Antibody Fv variants against small ribosomal subunit protein bS6

The target is bS6 from Veillonellaceae: MNKYEVMFIVKVSDEEAIKSAGKLVQDTIVKNGGTVEKVDEWGRRQLAYEVKKQTEGYYFVIDFTMKPENIKELDRVIKIRESIIRHIIVKQDD

The starting Fv, with its heavy (H:) and light (L:) chains each numbered sequentially: VH: QVQLQQSGPRLVRPSQTLSLTCAISGDSGGSSIHLLNWIRQSPSRGLEWLGYTFPFLGAINDYAVSVKSRITVNPDTSRNQFTLQLNSVTPEDTALYYCARNLASRNPFYWGQGTLVTVSS VL: QSALTQPASVSGSPGQSITISCTGTSSDVGSYDRVSWYQQHPDKAPKVLLYYVSKRPSGVSSRFSGSKSGNTASLTISGLQAEDQADYHCSSLDSGHRAVFGGGTKLTVL

Predicted complex (target, then binder):
Amino acid sequence: MNKYEVMFIVKVSDEEAIKSAGKLVQDTIVKNGGTVEKVDEWGRRQLAYEVKKQTEGYYFVIDFTMKPENIKELDRVIKIRESIIRHIIVKQDD
Amino acid sequence: QVQLQQSGPRLVRPSQTLSLTCAISGDSGGSSIHLLNWIRQSPSRGLEWLGYTFPFLGAINDYAVSVKSRITVNPDTSRNQFTLQLNSVTPEDTALYYCARNLASRNPFYWGQGTLVTVSS
Amino acid sequence: QSALTQPASVSGSPGQSITISCTGTSSDVGSYDRVSWYQQHPDKAPKVLLYYVSKRPSGVSSRFSGSKSGNTASLTISGLQAEDQADYHCSSLDSGHRAVFGGGTKLTVL
């Protein structure tokens, strides 16, 4: 079990669609044997440049634990979600 | 090992803009996700975080409330550098200025050497 | 933005142990394991001692240890040495990764 952080940007739309994207990431972590430690919402932010035709994005940061071999599946699920326009997964240890 | 090298003028007149540059070296991976920060230190205020630029995931900036109206932090990823601009300075902006980098998932700052900037006429 | 609270000074004798406290709020120290400690000798930049509350970077002595309880983080220095005489700063990050620092603690080794 390693500690990770995923940061991702959701298209700004109605509140339910934003919550749904956040829930997808959390559910995928749990489904793959992980534990969600903290969900931080940075909220709506102006982007410095246009990303997938968006000038704004809704930022989530989730701290979690998971086995390193399951990170690829989390990455894949996030990549295919249309409403998540960018993401990165970072290991929290040295 | 990541190294941060600062440059910029050490004397700035009141009402002018303080501009500093920080060059990053020793990070051969190029894939690290990081925040690029400016922090200053003075006897009266101690260490004071000024702001960061996060040049990934659509690039965002965040700034301390105390300087938010006057500050800009800009990345220059092509030169592996970032800059501080602090407008309309007063003598109370006299401080030792540090650039600092931390990984997005972790909070430890790795600091530049510091630049003492004096604001006076 | 609120500063973290540290004692202004602490002192100890060679070989003893001392503890420096760092008290924040539930929005920073209390909610996140993003506490770091820095040592600063005169005319030098701060140097990382601990991050993630208690983790030591490579090259930092095991005499430095850290812990957190509620809104208060602690740095413990065991086996005090003369070179430990320095300023010590704590920091934390909030939900937006905005940093807040303590006021610093001057450690005197007598």

Every structure here, and every gain, loss or tie in binding, is a computational estimate and not a measurement.

Round 1 mutates S to H at position H:105 and S to N at L:95, and the predicted interface becomes neither stronger nor weaker. H:105 still rests against the target's Q92 (target residues carry no prefix). L:95 trades a backbone hydrogen bond to W42 for a bond to the E41 backbone, apparently an even exchange. The start remains the incumbent.

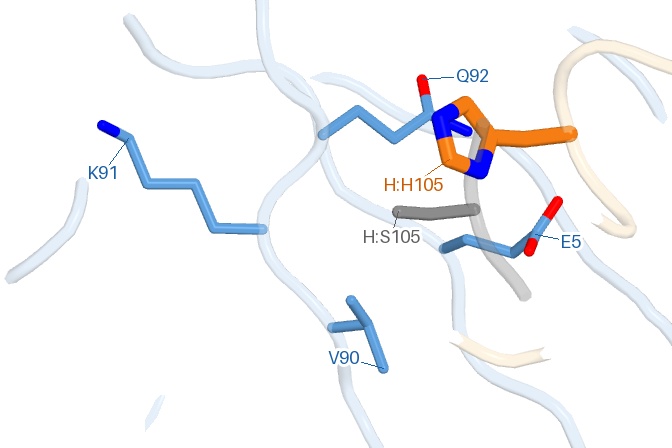
S to H at H:105 near E5 and Q92, with the old side chain gray, the new one orange and target residues blue. Each close-up shows one of several predicted models, with close polar atoms joined by dashes; a bond that most other predictions lack is treated as absent in the text.

Round 2 mutates F to L at H:54 and L to K at H:103, and modelled binding is stronger than the incumbent's. Leucine keeps the hydrophobic contact with M7, while neither residue at H:103 steadily touches the target. H:S105 gains a hydrogen bond to E5, so the benefit may be indirect. Both mutations carry forward.

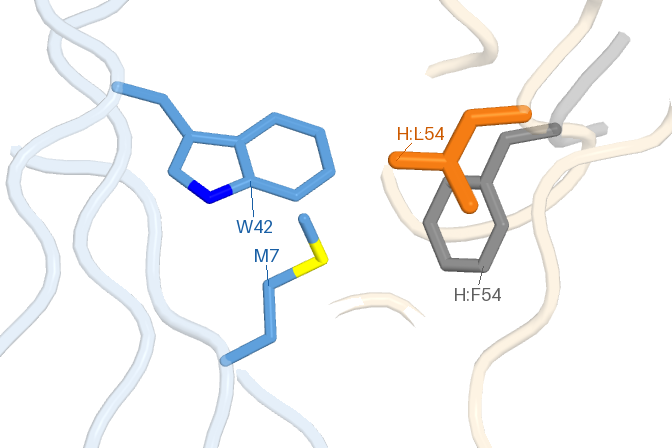
F to L at H:54, with M7 and W42.

Round 3 mutates K to T at H:103, R to T at H:106 and H to G at L:97, and as a result predicted affinity increases. Losing the arginine removes a positive charge beside K3, plausibly easing repulsion. Glycine gives up the histidine's packing and hydrogen bond with W42, but L:S95 gains a hydrogen bond to D40. H:103 stays out of contact. All three are kept.

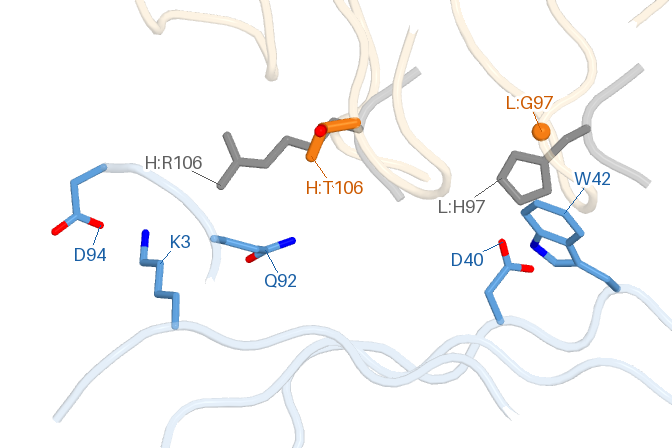
R to T at H:106 and H to G at L:97, with K3, W42 and Q92.

Round 4, K to R at L:55 with G to Y at L:97, is predicted to weaken binding. L:55 loses its faint contact with D93 and D94. Tyrosine lies against W42, but the hydrogen bond from L:S95 to D40 disappears, which may outweigh the added packing. The incumbent stays.

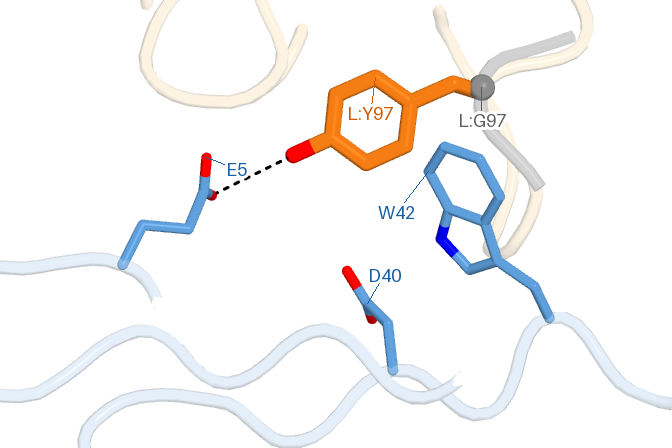
G to Y at L:97, with E5, D40 and W42.

Round 5 mutates S to G at H:105, T to N at H:106 and S to T at L:95, and the computed affinity roughly equals the incumbent's. H:105 loses hydrogen bonds to E5, D63 and Q92, L:95 loses those to D40 and E41, and H:106 leaves Q92. The salt bridge from L:R34 to D40 also goes. The contacts do not explain the tie, and nothing is kept.

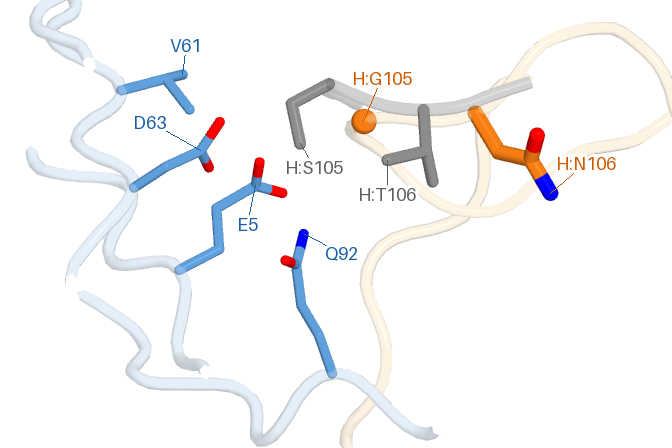
S to G at H:105 and T to N at H:106, with E5, D63 and Q92.

Round 6, I to W at H:60 with S to V at L:95, strongly disfavors predicted binding. Tryptophan retains the contacts with W42, R45 and Y59 and reaches M7, though it may crowd the site. Valine has no hydroxyl, and the serine's bonds to D40 and E41 vanish, as does the backbone bond from L:S31 to K38. Either mutation could be responsible, and both are dropped.

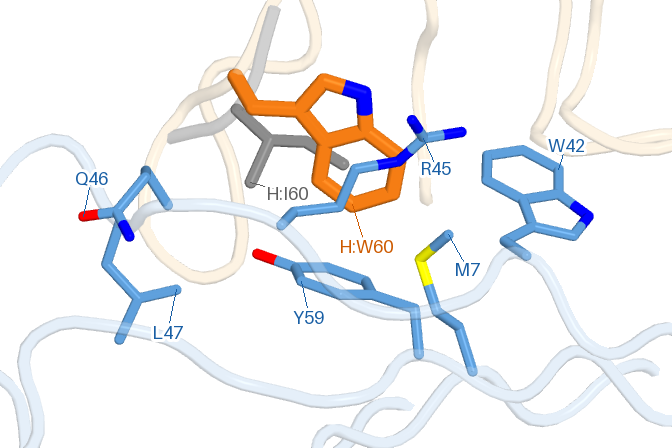
I to W at H:60, with M7, W42, R45 and Y59.

Under round 7's mutations, S to K at H:105 and S to W at L:95, the modelled interface becomes far weaker. The variant cannot be placed reliably, so its contacts are unknown. Both serines make hydrogen bonds to acidic residues in the incumbent, and much longer or bulkier side chains may not fit there. The incumbent stands.

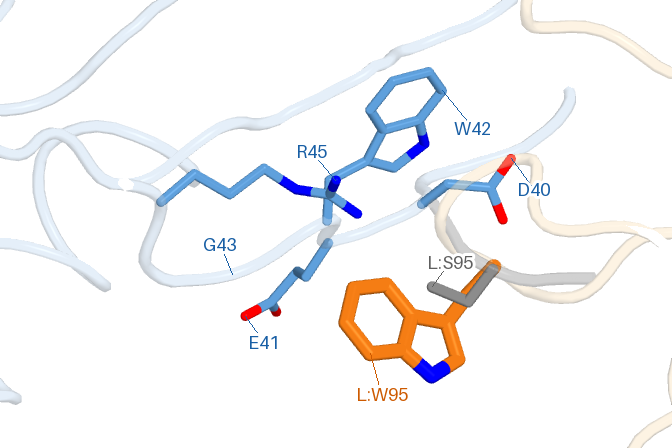
S to W at L:95, with D40, E41 and W42.

In round 8's variant, G to L at H:58 with G to M at L:96, predicted binding is far weaker than the incumbent's. Methionine reaches Q46, but the binder shifts. H:58 loses its backbone hydrogen bond with A48, and neighboring H:L57 lets go of M7, Y59 and H87. This loop may need a backbone shape that glycine adopts most easily. Neither mutation is kept.

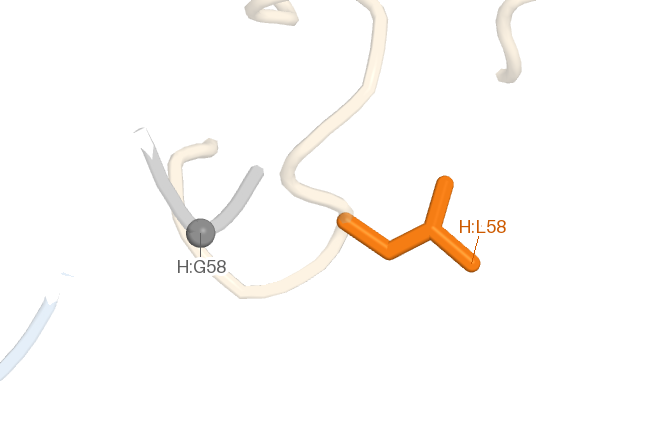
G to L at H:58, with the old binder laid onto the new pose and no target residue near enough to draw.

Round 9 mutates S to Y at H:31 and L to V at H:54, and expected affinity decreases. Tyrosine only grazes V90, K91 and D93. The shorter valine meets W42 instead of M7, and H:I33 loses V90, so poorer hydrophobic packing is a likely cause. The incumbent stays.

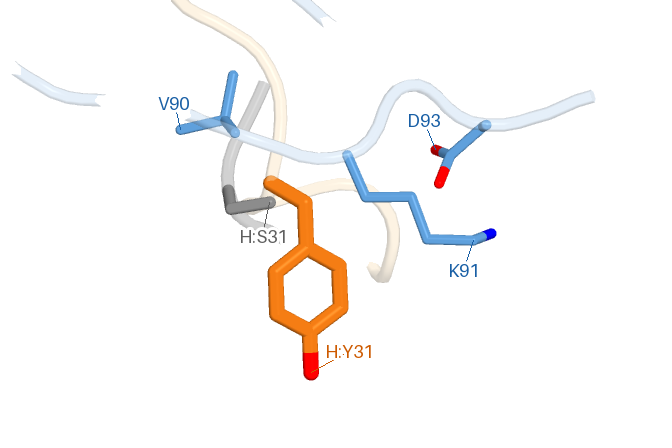
S to Y at H:31 near V90, K91 and D93, with the old binder laid onto the new pose.

Round 10, Y to E at H:52 with S to T at L:95, is predicted to weaken binding greatly and is discarded. No dependable bound structure emerges. Because the same threonine is tolerated in round 5, suspicion falls on the glutamate. H:Y52 only brushes W42 and R45, but its ring may support the binding loop.

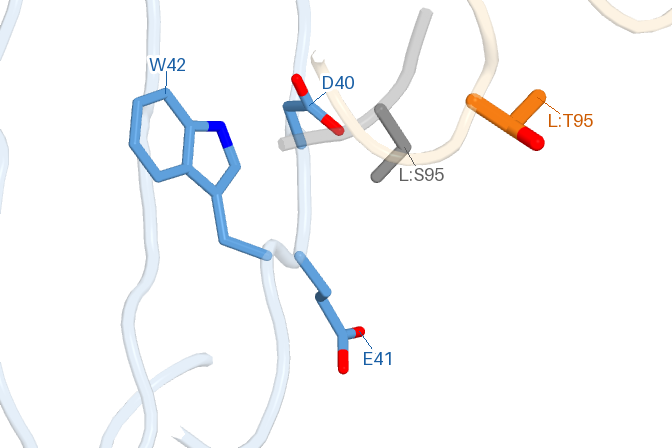
S to T at L:95 near D40, E41 and W42, with the variant laid onto the earlier design's pose.

Round 11 mutates A to G at H:59 and A to S at H:104, and the predicted affinity exceeds the incumbent's. H:59 keeps its backbone bond with A48 and stops leaning on Y49, while H:G58 gains a backbone bond with Y49, perhaps through added flexibility. H:104 leaves W42 for light contact with E5 and Q92, and H:L35 also loses W42. Both mutations carry forward, with their separate effects unknown.

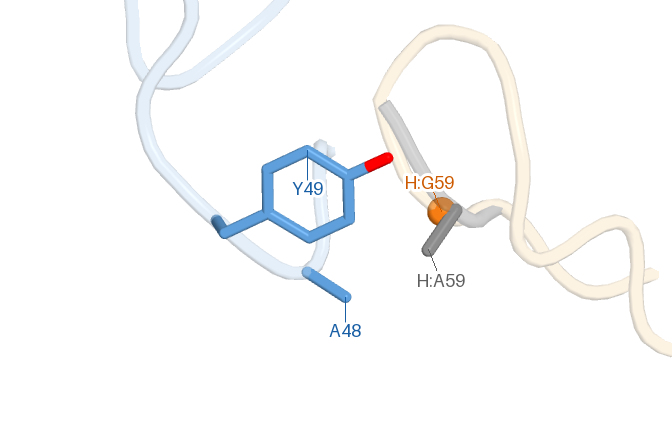
A to G at H:59, with A48 and Y49.

Round 12, G to W at L:97 alone, favors modelled binding and is kept. Where glycine hardly reaches W42, tryptophan sits against E5, M7, W42 and V61 and hydrogen-bonds to E5. Its broad ring and NH donor seem to suit this partly hydrophobic, partly acidic patch, where histidine and tyrosine engage only W42. Elsewhere, H:T106 bonds to the Q92 backbone, L:R34 forms a salt bridge with E5 and L:Y52 meets D93, although some contacts lapse, including H:I33 with M7.

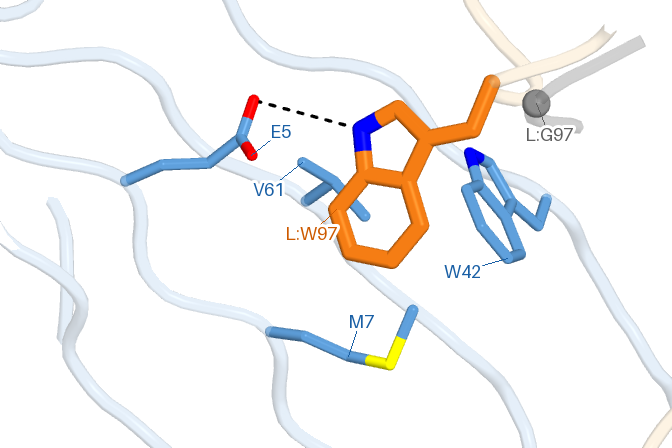
G to W at L:97, with E5, M7, W42 and V61.

Under round 13's mutations, G to A at H:59, Y to A at L:32 and S to K at L:95, the predicted interface becomes far weaker. H:A59 bonds with A48 and rests on Y49, as it does in the start. However, L:32 loses its hydrogen bond to D40, and L:95 loses its D40 packing and its backbone bond to W42. H:P55 and H:G58 also lose their bonds to Y49, so the cost may be spread over both chains. The incumbent stands.

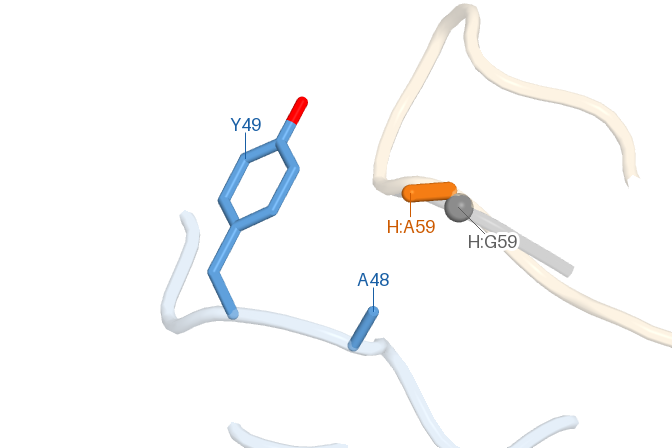
G to A at H:59, with A48 and Y49.

In round 14's variant, G to E at H:59 with G to K at L:96, computed binding is about as strong as the incumbent's. Glutamate settles against A48 and lysine against W42. These gains may be offset by the lysine's closeness to positively charged R45 and by losses such as H:P55's bond to Y49. Neither mutation is kept.

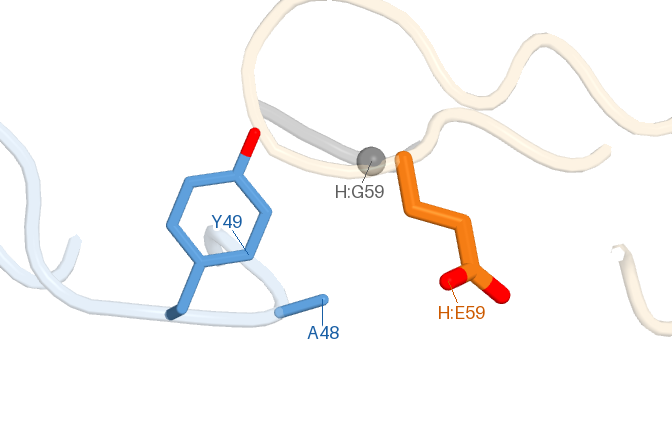
G to E at H:59, with A48 and Y49.

Round 15 mutates G to K at H:58 and S to K at H:105, and predicted affinity decreases sharply. The lysines replace a glycine bonded to A48 and Y49 and a serine bonded to E5 and Q92, and no trustworthy placement results. As in rounds 7 and 8, long side chains may be hard to accommodate at these positions. Both are dropped.

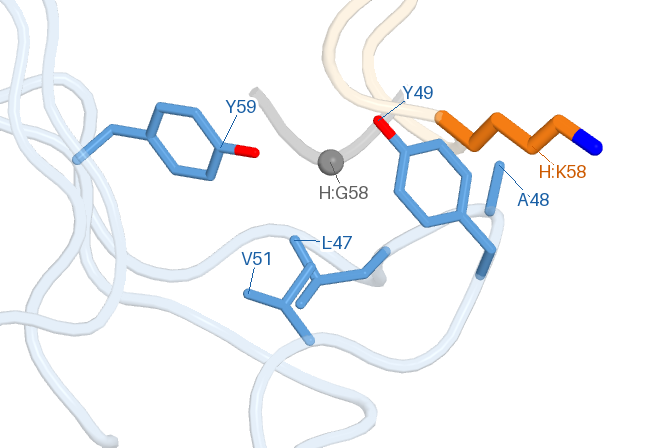
G to K at H:58 near A48, Y49 and Y59, with the variant laid onto the earlier design's pose.

The best design comes from round 12. It has a confidently modelled interface and is predicted to bind far better than the start: VH: QVQLQQSGPRLVRPSQTLSLTCAISGDSGGSSIHLLNWIRQSPSRGLEWLGYTLPFLGGINDYAVSVKSRITVNPDTSRNQFTLQLNSVTPEDTALYYCARNTSSTNPFYWGQGTLVTVSS VL: QSALTQPASVSGSPGQSITISCTGTSSDVGSYDRVSWYQQHPDKAPKVLLYYVSKRPSGVSSRFSGSKSGNTASLTISGLQAEDQADYHCSSLDSGWRAVFGGGTKLTVL

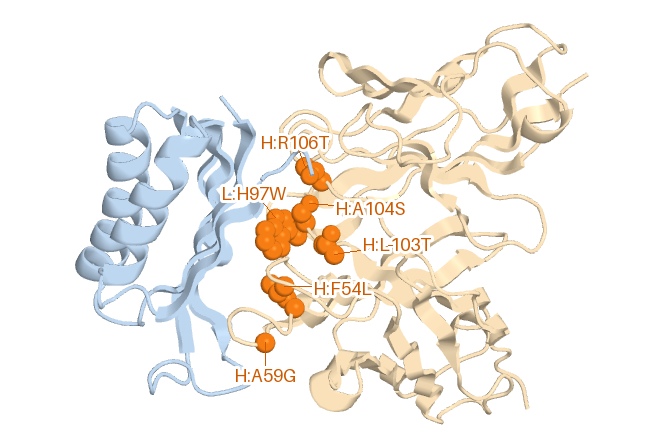
The final complex, with the target pale blue, the binder pale orange and side chains that differ from the start as orange spheres.

The predictions favor hydrophobic cover over the target's strands: H:L54 and H:L57 on M7, H:I33, H:F56 and H:L57 on I88, and H:I60 on W42 and Y59. Tryptophan at L:97, the only mutation tested alone, extends that cover while bonding to E5. Glycine at H:58 suits backbone bonding to the loop at A48 and Y49, and H:59 appears more tolerant.

Around this core, they favor complementary polar groups: H:D62 with R45, L:D33 with K3, L:R34 with E5 and D63, L:Y32 with D40, and a neutral threonine at H:106. Serine serves at H:105 and L:95, though some other uncharged residues tie with it.

The changes to avoid are all inferred from combined mutations. They are large side chains at H:58, lysine at H:105, glutamate at H:52, valine at H:54, tryptophan at H:60, alanine at L:32, tyrosine at L:97, and valine, tryptophan or lysine at L:95.